# Refining a nanobody against a deazaflavin-dependent oxidoreductase

The target is a nitroreductase family deazaflavin-dependent oxidoreductase from Actinomycetota.

Target sequence: MPPDAPQANSPFWWIWERATTVHSAAYKLSNGRVGGKAYGVPVVLVDSVGRKSGKRRTHPLLCDEQGENIVIVASKGGVDKHPAWYHNLKASPETKINWRGENRRVRARETEGAERQRLWDRMAEVYPTYNQYQSRTERQIPVIVLEPAA

Starting nanobody, numbered sequentially along the chain: QVQLQESGGGLVAAGGSLRLSCAASGNSIRFYVMGWYRQAPGKERELVASILNEPLIHYADSVKGRFTISRDNAKNTVYLAMASLKPEDTAVYYCAAAPLAGEINLKPKPSEIDYWGQGTQVTVSS

Computed backbone of the complex, before any changes:
């Protein structure tokens, strides 16, 4: 049975109440233990810088770890638009991520061709719904590799 | 395609309890943010509660401490346990499935919902 609604002094109440805005804090403080997976799929925190505002935003994204690289998919659930964070990341590709409590500098690289397809297929093995989302739109959903940077 | 069917609504006295169920068919709900929304007459549809997996749950302020959302992926079903019901909880309650699309979002806008149920009426008498 799932618990009752979180109590005021519980760490889970804090997370439950503000999950989309405070997920990042719980993730960082717990070194990825809290909110670090969604049904077995790892989560990484990726910063982006707003193209117009200049403001830094932190996004909890589904990902796949590939050696030193982290792979993310710019899906908006089959909507015929890329997410805002994708555009921001493309404009400012060097950024900071938090991977399981560890801050890292990375450079985002959009993949193409065979590389893109291989990485897409791997993400879709774990999360088959991505194939459903791709089928709803004629745009090719971007697959981005976050590579270590100095 | 996912089809959602709510049940468990009805008339209940203030202070009472109800348990809503949402049975999904056609495909698994495993990779969806599942939620309950409600719409009172003349009002906009509002998020009541949502769940991805524990501990990723959100509740509207108006229902915290009184409502509990849960899911059973093996039964492809989502529940809303409602306690200490008030007349202002009177509404049509809708089960909803939002895609888990790259970024985790526990407060999907109605426009971000892939599938809606038909709704079940909950009426709380004073």
């Amino acid at each position: 049975m799932p618990p009752d609604a979180p109590q005021a002094n519980s760490p889970f109440w804090w997370i439950w109440e503000r999950a989309t805005t405070v997920h990042s804090a719980a993730y960082k403080l717990s070194n990825g233990r809290v909110g670090g997976k969604a049904y077995g799929v790892p989560v990484v925190l990726v910063d982006s810088v707003g193209r117009k505002s200049g403001k830094r935003r932190t996004h909890p994204l589904l990902c796949d770890e590939q050696g030193e690289n982290i792979v993310i998919v710019a899906s908006k659930g089959g909507v015929d638009k890329h997410p805002a964070w994708y555009h921001n990341l493309k404009a400012s590709p060097e950024t900071k991520i938090n991977w399981r409590g560890e801050n890292r500098r990375v450079r985002a690289r959009e993949t193409e061709g065979a590389e893109r397809q291989r990485l897409w297929d791997r993400m879709a093995e774990v999360y088959p719904t991505y194939n459903q989302y791709q089928s709803r739109t004629e745009r090719q959903i971007p697959v981005i590799v976050l590579e270590p940077a100095a | 395609q996912v089809q959602l069917q709510e049940s468990g609504g009805g008339l209940v006295a203030a202070g009472g309890s109800l348990r809503l169920s949402c049975a999904a068919s056609g495909n698994s709900i495993r990779f969806y943010v599942m939620g309950w929304y409600r719409q009172a007459p003349g009002k906009e549809r509002e998020l009541v509660a949502s769940i991805l997996n524990e501990p990723l749950i959100h509740y509207a302020d108006s229902v915290k401490g009184r409502f509990t959302i849960s899911r059973d992926n093996a039964k492809n079903t989502v529940y809303l346990a409602m306690a200490s019901l008030k007349p202002e909880d009177t509404a049509v309650y809708y089960c909803a499935a939002a895609p888990l699309a790259g970024e985790i979002n526990l407060k999907p806008k109605p426009s971000e919902i892939d599938y809606w149920g038909q709704g079940t009426q909950v009426t709380v008498s004073s």

All structures and outcomes here are computed predictions, and none is confirmed by experiment.

## 1. P99F and G102F

With P99F and G102F in CDR3, the design scores far below the starting nanobody. Originally, P99 rests against target G77 and Y133, while G102 pairs its backbone with that of target L62. The variant cannot be placed reliably, perhaps because the new rings crowd a loop that runs close to the target.

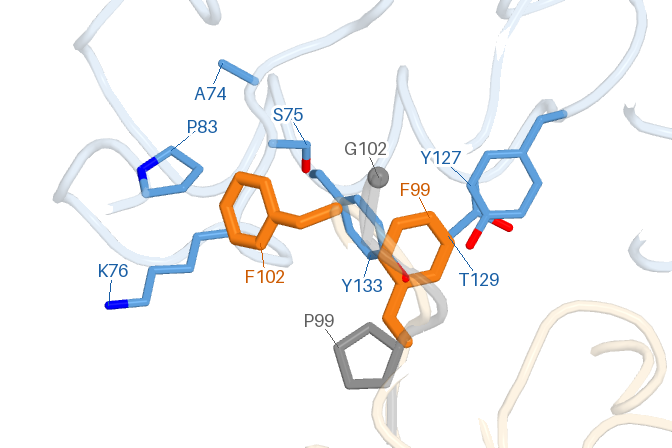
P99F and G102F overlaid on the earlier pose near target S75 and Y133, with old side chains gray, new ones orange and target residues blue. In every panel, a dashed line is a polar contact in that particular model; the text goes by what most predictions agree on, which may be fewer bonds.

## 2. F31V, L52F and L106V

Predicted binding is far weaker with F31V, L52F and L106V, one in each CDR. Beforehand, F31 lies against target Y39 and Y127, L52 also engages Y39, and L106 only grazes target A19. No dependable pose emerges. Shrinking one neighbor of Y39 while enlarging another may spoil the fit.

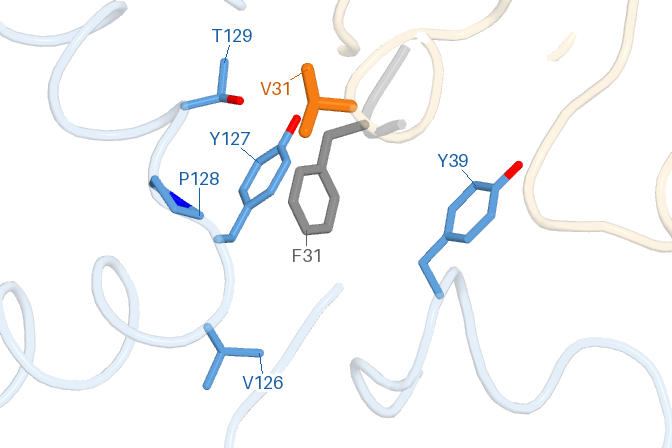
F31V overlaid on the earlier pose beside target Y39 and Y127.

## 3. P55R and K107E

The pairing of P55R in CDR2 with K107E in CDR3 is computed to be favorable and becomes the running best. The pose shifts, and position 55 leaves target W16 for V34, where arginine's long stem could offer a nonpolar surface. K107 had no stable partner, whereas E107 hydrogen-bonds to the backbone of target A19. Either replacement could be responsible.

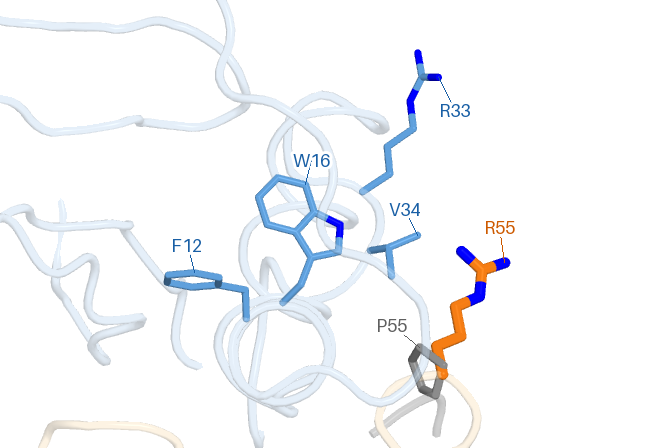
P55R with target W16, R33 and V34.

## 4. L56M and G102F

Adding L56M in CDR2 and G102F in CDR3 makes predicted binding weaker. The nanobody sits differently, with position 56 moving from target H23 and G35 to P6 and F12. F102 touches target P60 and L61 but lacks glycine's backbone hydrogen bonds to target L62 and Y130, apparently a poor trade.

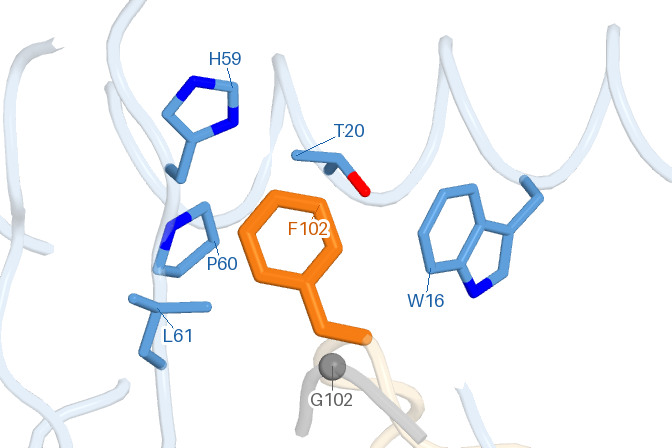
G102F near target P60 and L61, with the old binder overlaid on the new pose.

## 5. F31L and L56E

The design carrying F31L in CDR1 and L56E in CDR2 scores far below the running best. It has no trustworthy pose. Leucine removes the ring that lay against target Y127 and P128, and glutamate brings a charge to a nonpolar contact with target H23 and G35. Both are plausible costs.

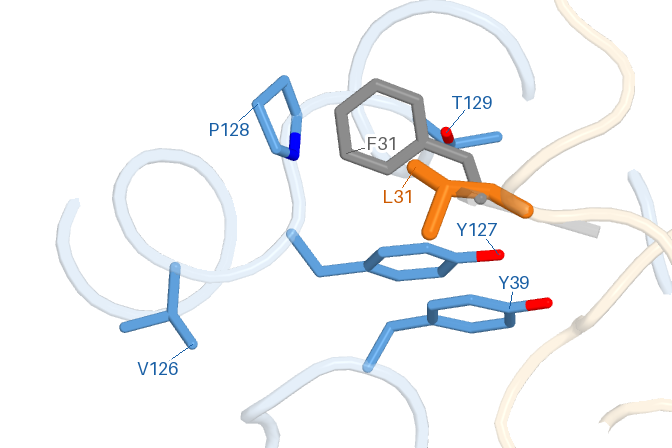
F31L with target Y39, Y127 and P128.

## 6. A101R and G102W

Together, A101R and G102W in CDR3 are computed to be strongly unfavorable. In the running best, A101 nestles against target S75, K76 and Y133, and G102 bonds to the backbone of target L62. The variant's placement is uncertain. As in designs 1 and 4, a ring replaces glycine, suggesting little room here.

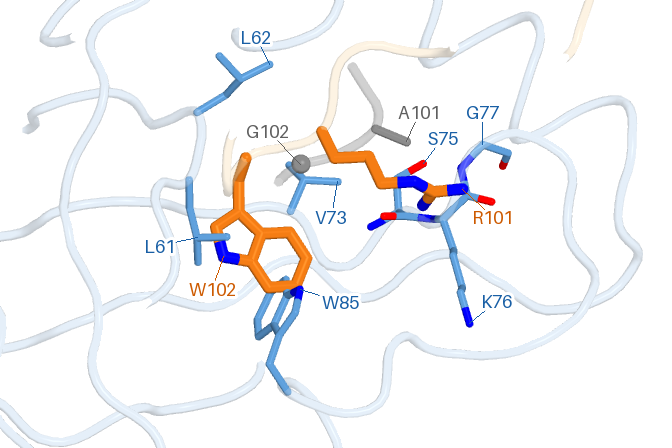
A101R and G102W overlaid on the earlier pose near target L62, S75 and W85.

## 7. R55K and A98L

Predicted binding is stronger with R55K in CDR2 and A98L in CDR3, and both carry forward. The direct contacts do not explain why: K55 only brushes target V34, and position 98 has no lasting partner before or after. Elsewhere, binder E103 gains contact with target W85, and the hydrogen bond to target Y130 passes from binder G102 to A101.

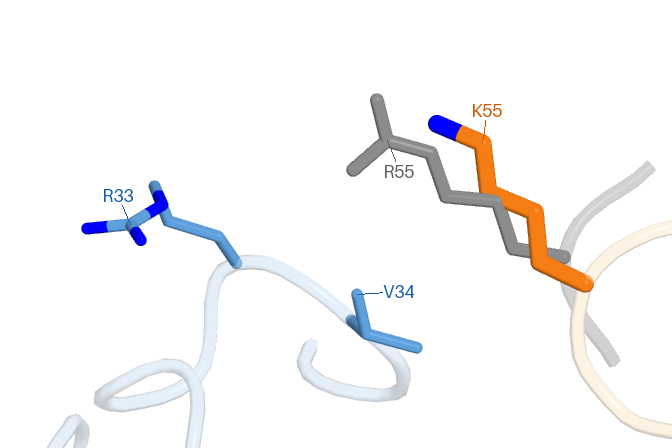
R55K beside target R33 and V34.

## 8. R30S and A101R

With R30S in CDR1 and A101R in CDR3, the design scores above the running best and takes its place. Serine keeps the contact with target Y39. R101 lies along target K76, G77 and Y133, and its backbone bonds to target S75 instead of Y130. Arginine evidently can fit here, which points to tryptophan as the likelier problem in design 6.

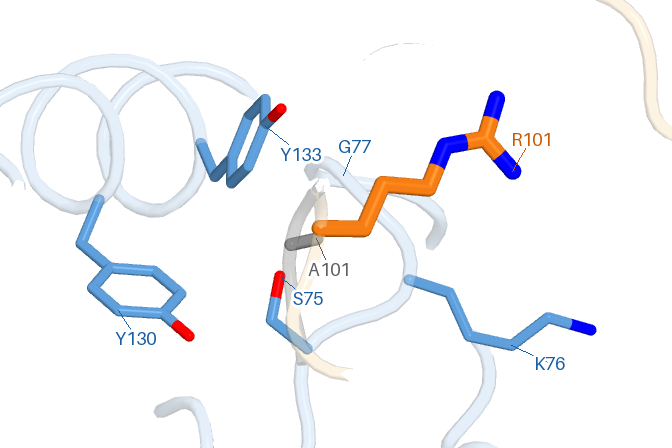
A101R with target S75, K76, G77 and Y133.

## 9. K55R and P99K

K55R in CDR2 plus P99K in CDR3 leaves predicted binding far weaker. Previously, K55 sits against target V34 and P99 skims target Y133. No reliable pose is available to explain the drop, though losing proline's rigidity could unsettle CDR3.

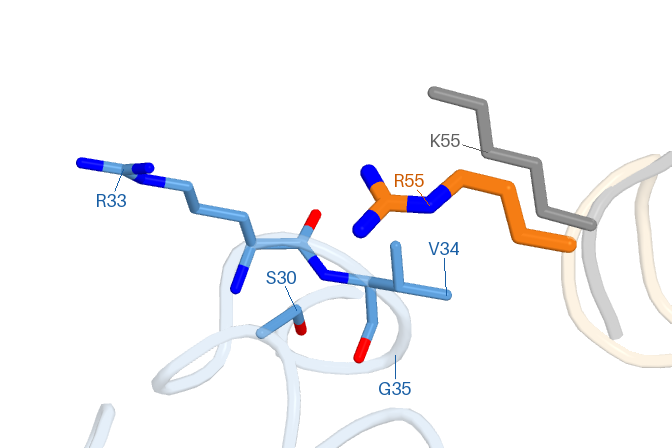
K55R overlaid on the earlier pose near target R33, V34 and G35.

## 10. H58Y and P99K

Combining H58Y in CDR2 with P99K is computed to be highly unfavorable. H58 and P99 only graze target V22 and Y133, respectively, yet the variant finds no convincing pose. Light contact does not guarantee that a position is free to change.

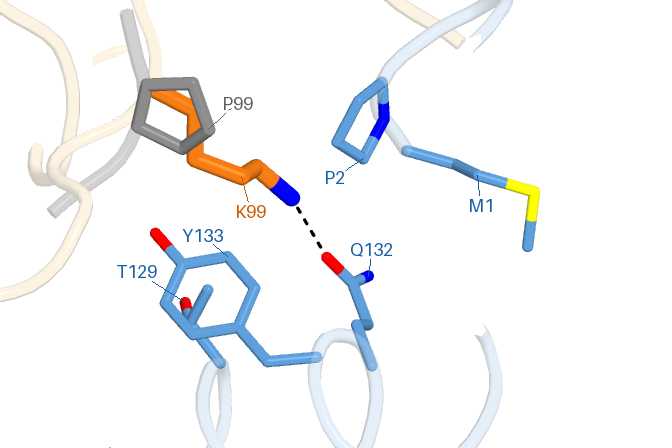
P99K with target T129, Q132 and Y133.

## 11. F31P and E103W

The design with F31P in CDR1 and E103W in CDR3 scores far below the running best. Its pose is unresolved. Proline removes the ring against target Y39 and Y127 and restricts the backbone. Tryptophan puts bulk where glutamate hydrogen-bonds to target H59 and touches L61. Either could disrupt the interface.

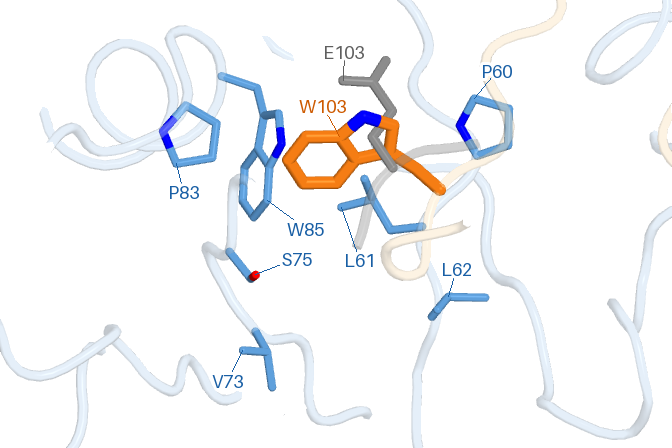
E103W overlaid on the earlier pose near target L61 and W85.

## 12. L56G, I57M and H58N

Predicted binding is much weaker after the CDR2 replacements L56G, I57M and H58N. L56 had covered target H23 and V34, while its two neighbors just reached target V22. The variant cannot be positioned with confidence. Losing leucine's nonpolar surface is a reasonable suspect, though it is not tested alone.

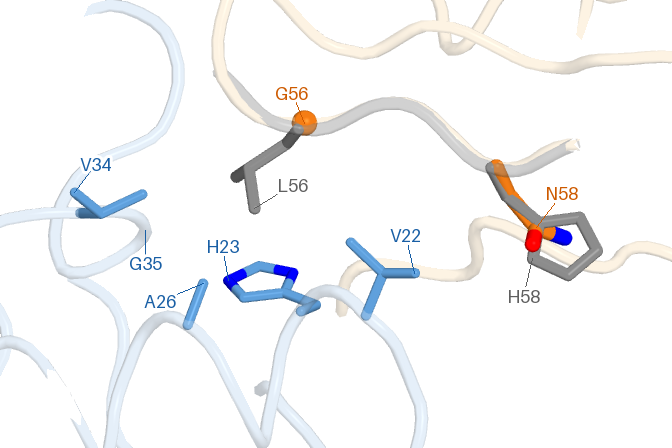
L56G and H58N overlaid on the earlier pose near target V22, H23 and V34.

## 13. F31Y, R101I and I104V

F31Y in CDR1, joined by R101I and I104V in CDR3, is computed to be very unfavorable. The pose changes: Y31 moves to target R18, I101 to the area of target H23 and Y39, and V104 to target F12 and W16. The new contacts apparently cannot replace the old arrangement, in which I104 fits against target H23, V43 and L62 and bonds to the backbone of P60.

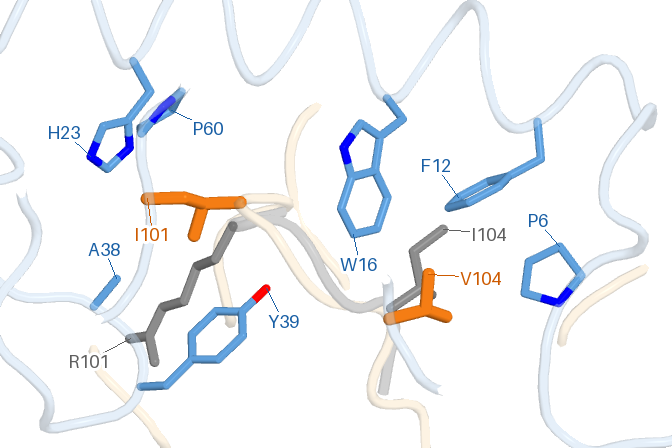
R101I and I104V near target W16, H23 and Y39, with the old binder overlaid on the new pose.

## 14. F31Y and K55H

With F31Y in CDR1 and K55H in CDR2, the design scores far below the running best. Y31 still meets target Y39 and Y127, and H55 still meets target V34, so the contacts leave the loss unexplained. Burying tyrosine's hydroxyl is one possible cost.

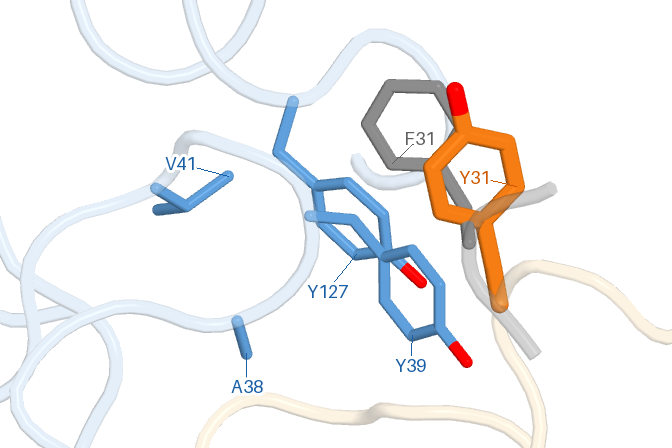
F31Y with target Y39, V41 and Y127.

## 15. N53D, K55R and P99K

N53D and K55R in CDR2, with P99K in CDR3, make predicted binding stronger, giving a new running best. R55 stays against target V34, and K99 reaches target T129 with a hydrogen bond that proline could not donate. Binder G102 also gains a backbone bond to target S75.

Only N53D separates this from design 9, so it makes the difference in this background. Yet D53 has no persistent target contact. Its negative charge might offset the added positive one or influence loop shape.

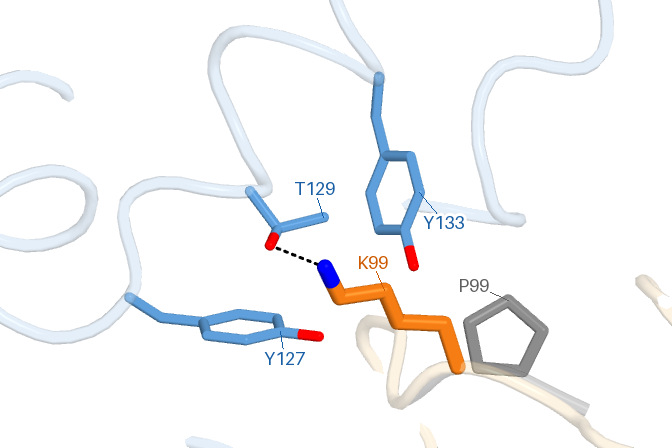
P99K with target Y127, T129 and Y133.

## 16. R55E and R101E

The charge reversals R55E in CDR2 and R101E in CDR3 are computed to be strongly unfavorable. E101 hydrogen-bonds to the backbone of target K76 and G77, but E55 hardly reaches target V34, and binder S30 and R71 lose target Y39. Binder K99 also comes near target R136, a likely repulsion. These costs seem to outweigh the new bonds.

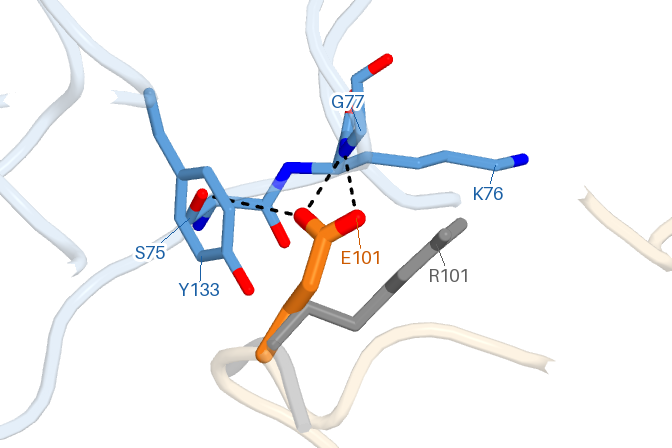
R101E with target K76, G77 and Y133.

## 17. F31L, K99P and R101A

Predicted binding is far weaker when F31L in CDR1 accompanies the CDR3 reversions K99P and R101A. L31 still touches target Y39 and Y127, but binder L52 and R71 lose their hydrogen bonds to Y39. P99 gives up target T129, and A101 no longer reaches target G77. The loss may be spread across these sites.

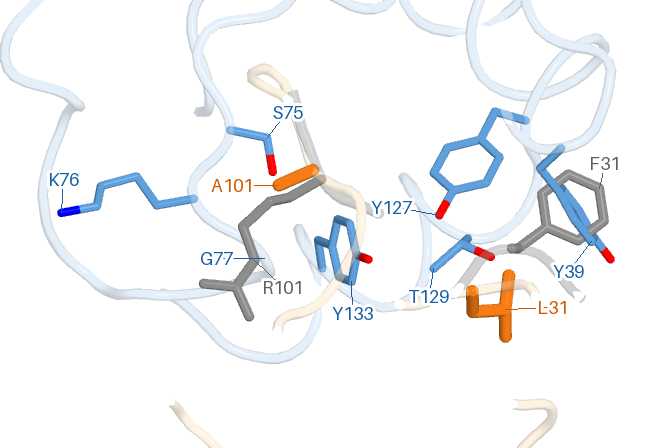
R101A and F31L with target Y39, K76 and Y127.

## The final design

Design 15 is the overall best and scores far above the start. It carries R30S, N53D, P55R, A98L, P99K, A101R and K107E, and its interface is predicted with confidence.

Final sequence: QVQLQESGGGLVAAGGSLRLSCAASGNSISFYVMGWYRQAPGKERELVASILDERLIHYADSVKGRFTISRDNAKNTVYLAMASLKPEDTAVYYCAALKLRGEINLEPKPSEIDYWGQGTQVTVSS

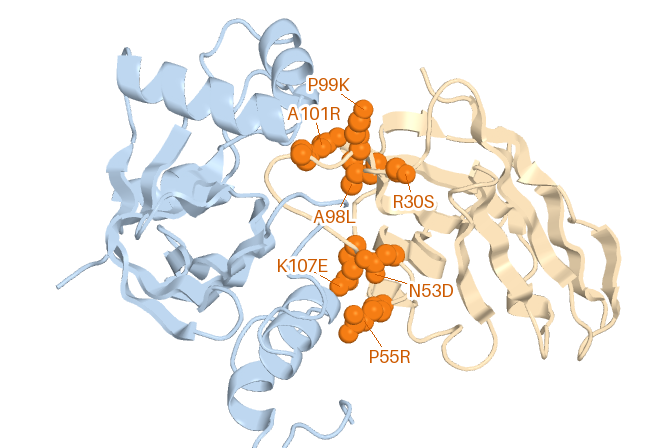
The final complex, with the target pale blue, the binder pale orange and side chains that differ from the start as orange spheres.

## What this target wants from a binder

The predictions favor a CDR3 whose backbone hydrogen-bonds to the target: L100 to target Y127 and Y133, G102 to target L62 and S75, and I104 to target P60. The preferred side chains are glycine at 102, a hydrogen-bonding glutamate at 103 facing target H59, and a nonpolar isoleucine at 104.

Around target Y39, they favor phenylalanine at 31, leucine at 52 and hydrogen bonds from framework R71 and N73. Nonpolar L56 suits target H23 and V34. Long, positively charged side chains fit at 55, 99 and 101, although lysine at 99 scores well only alongside D53 and R55.

The predictions discourage rings at 102, any tested substitute for F31, changes to L56, and paired glutamates at 55 and 101. Because replacements come in groups, these are recurring patterns or single observations, and each residue's own share remains uncertain.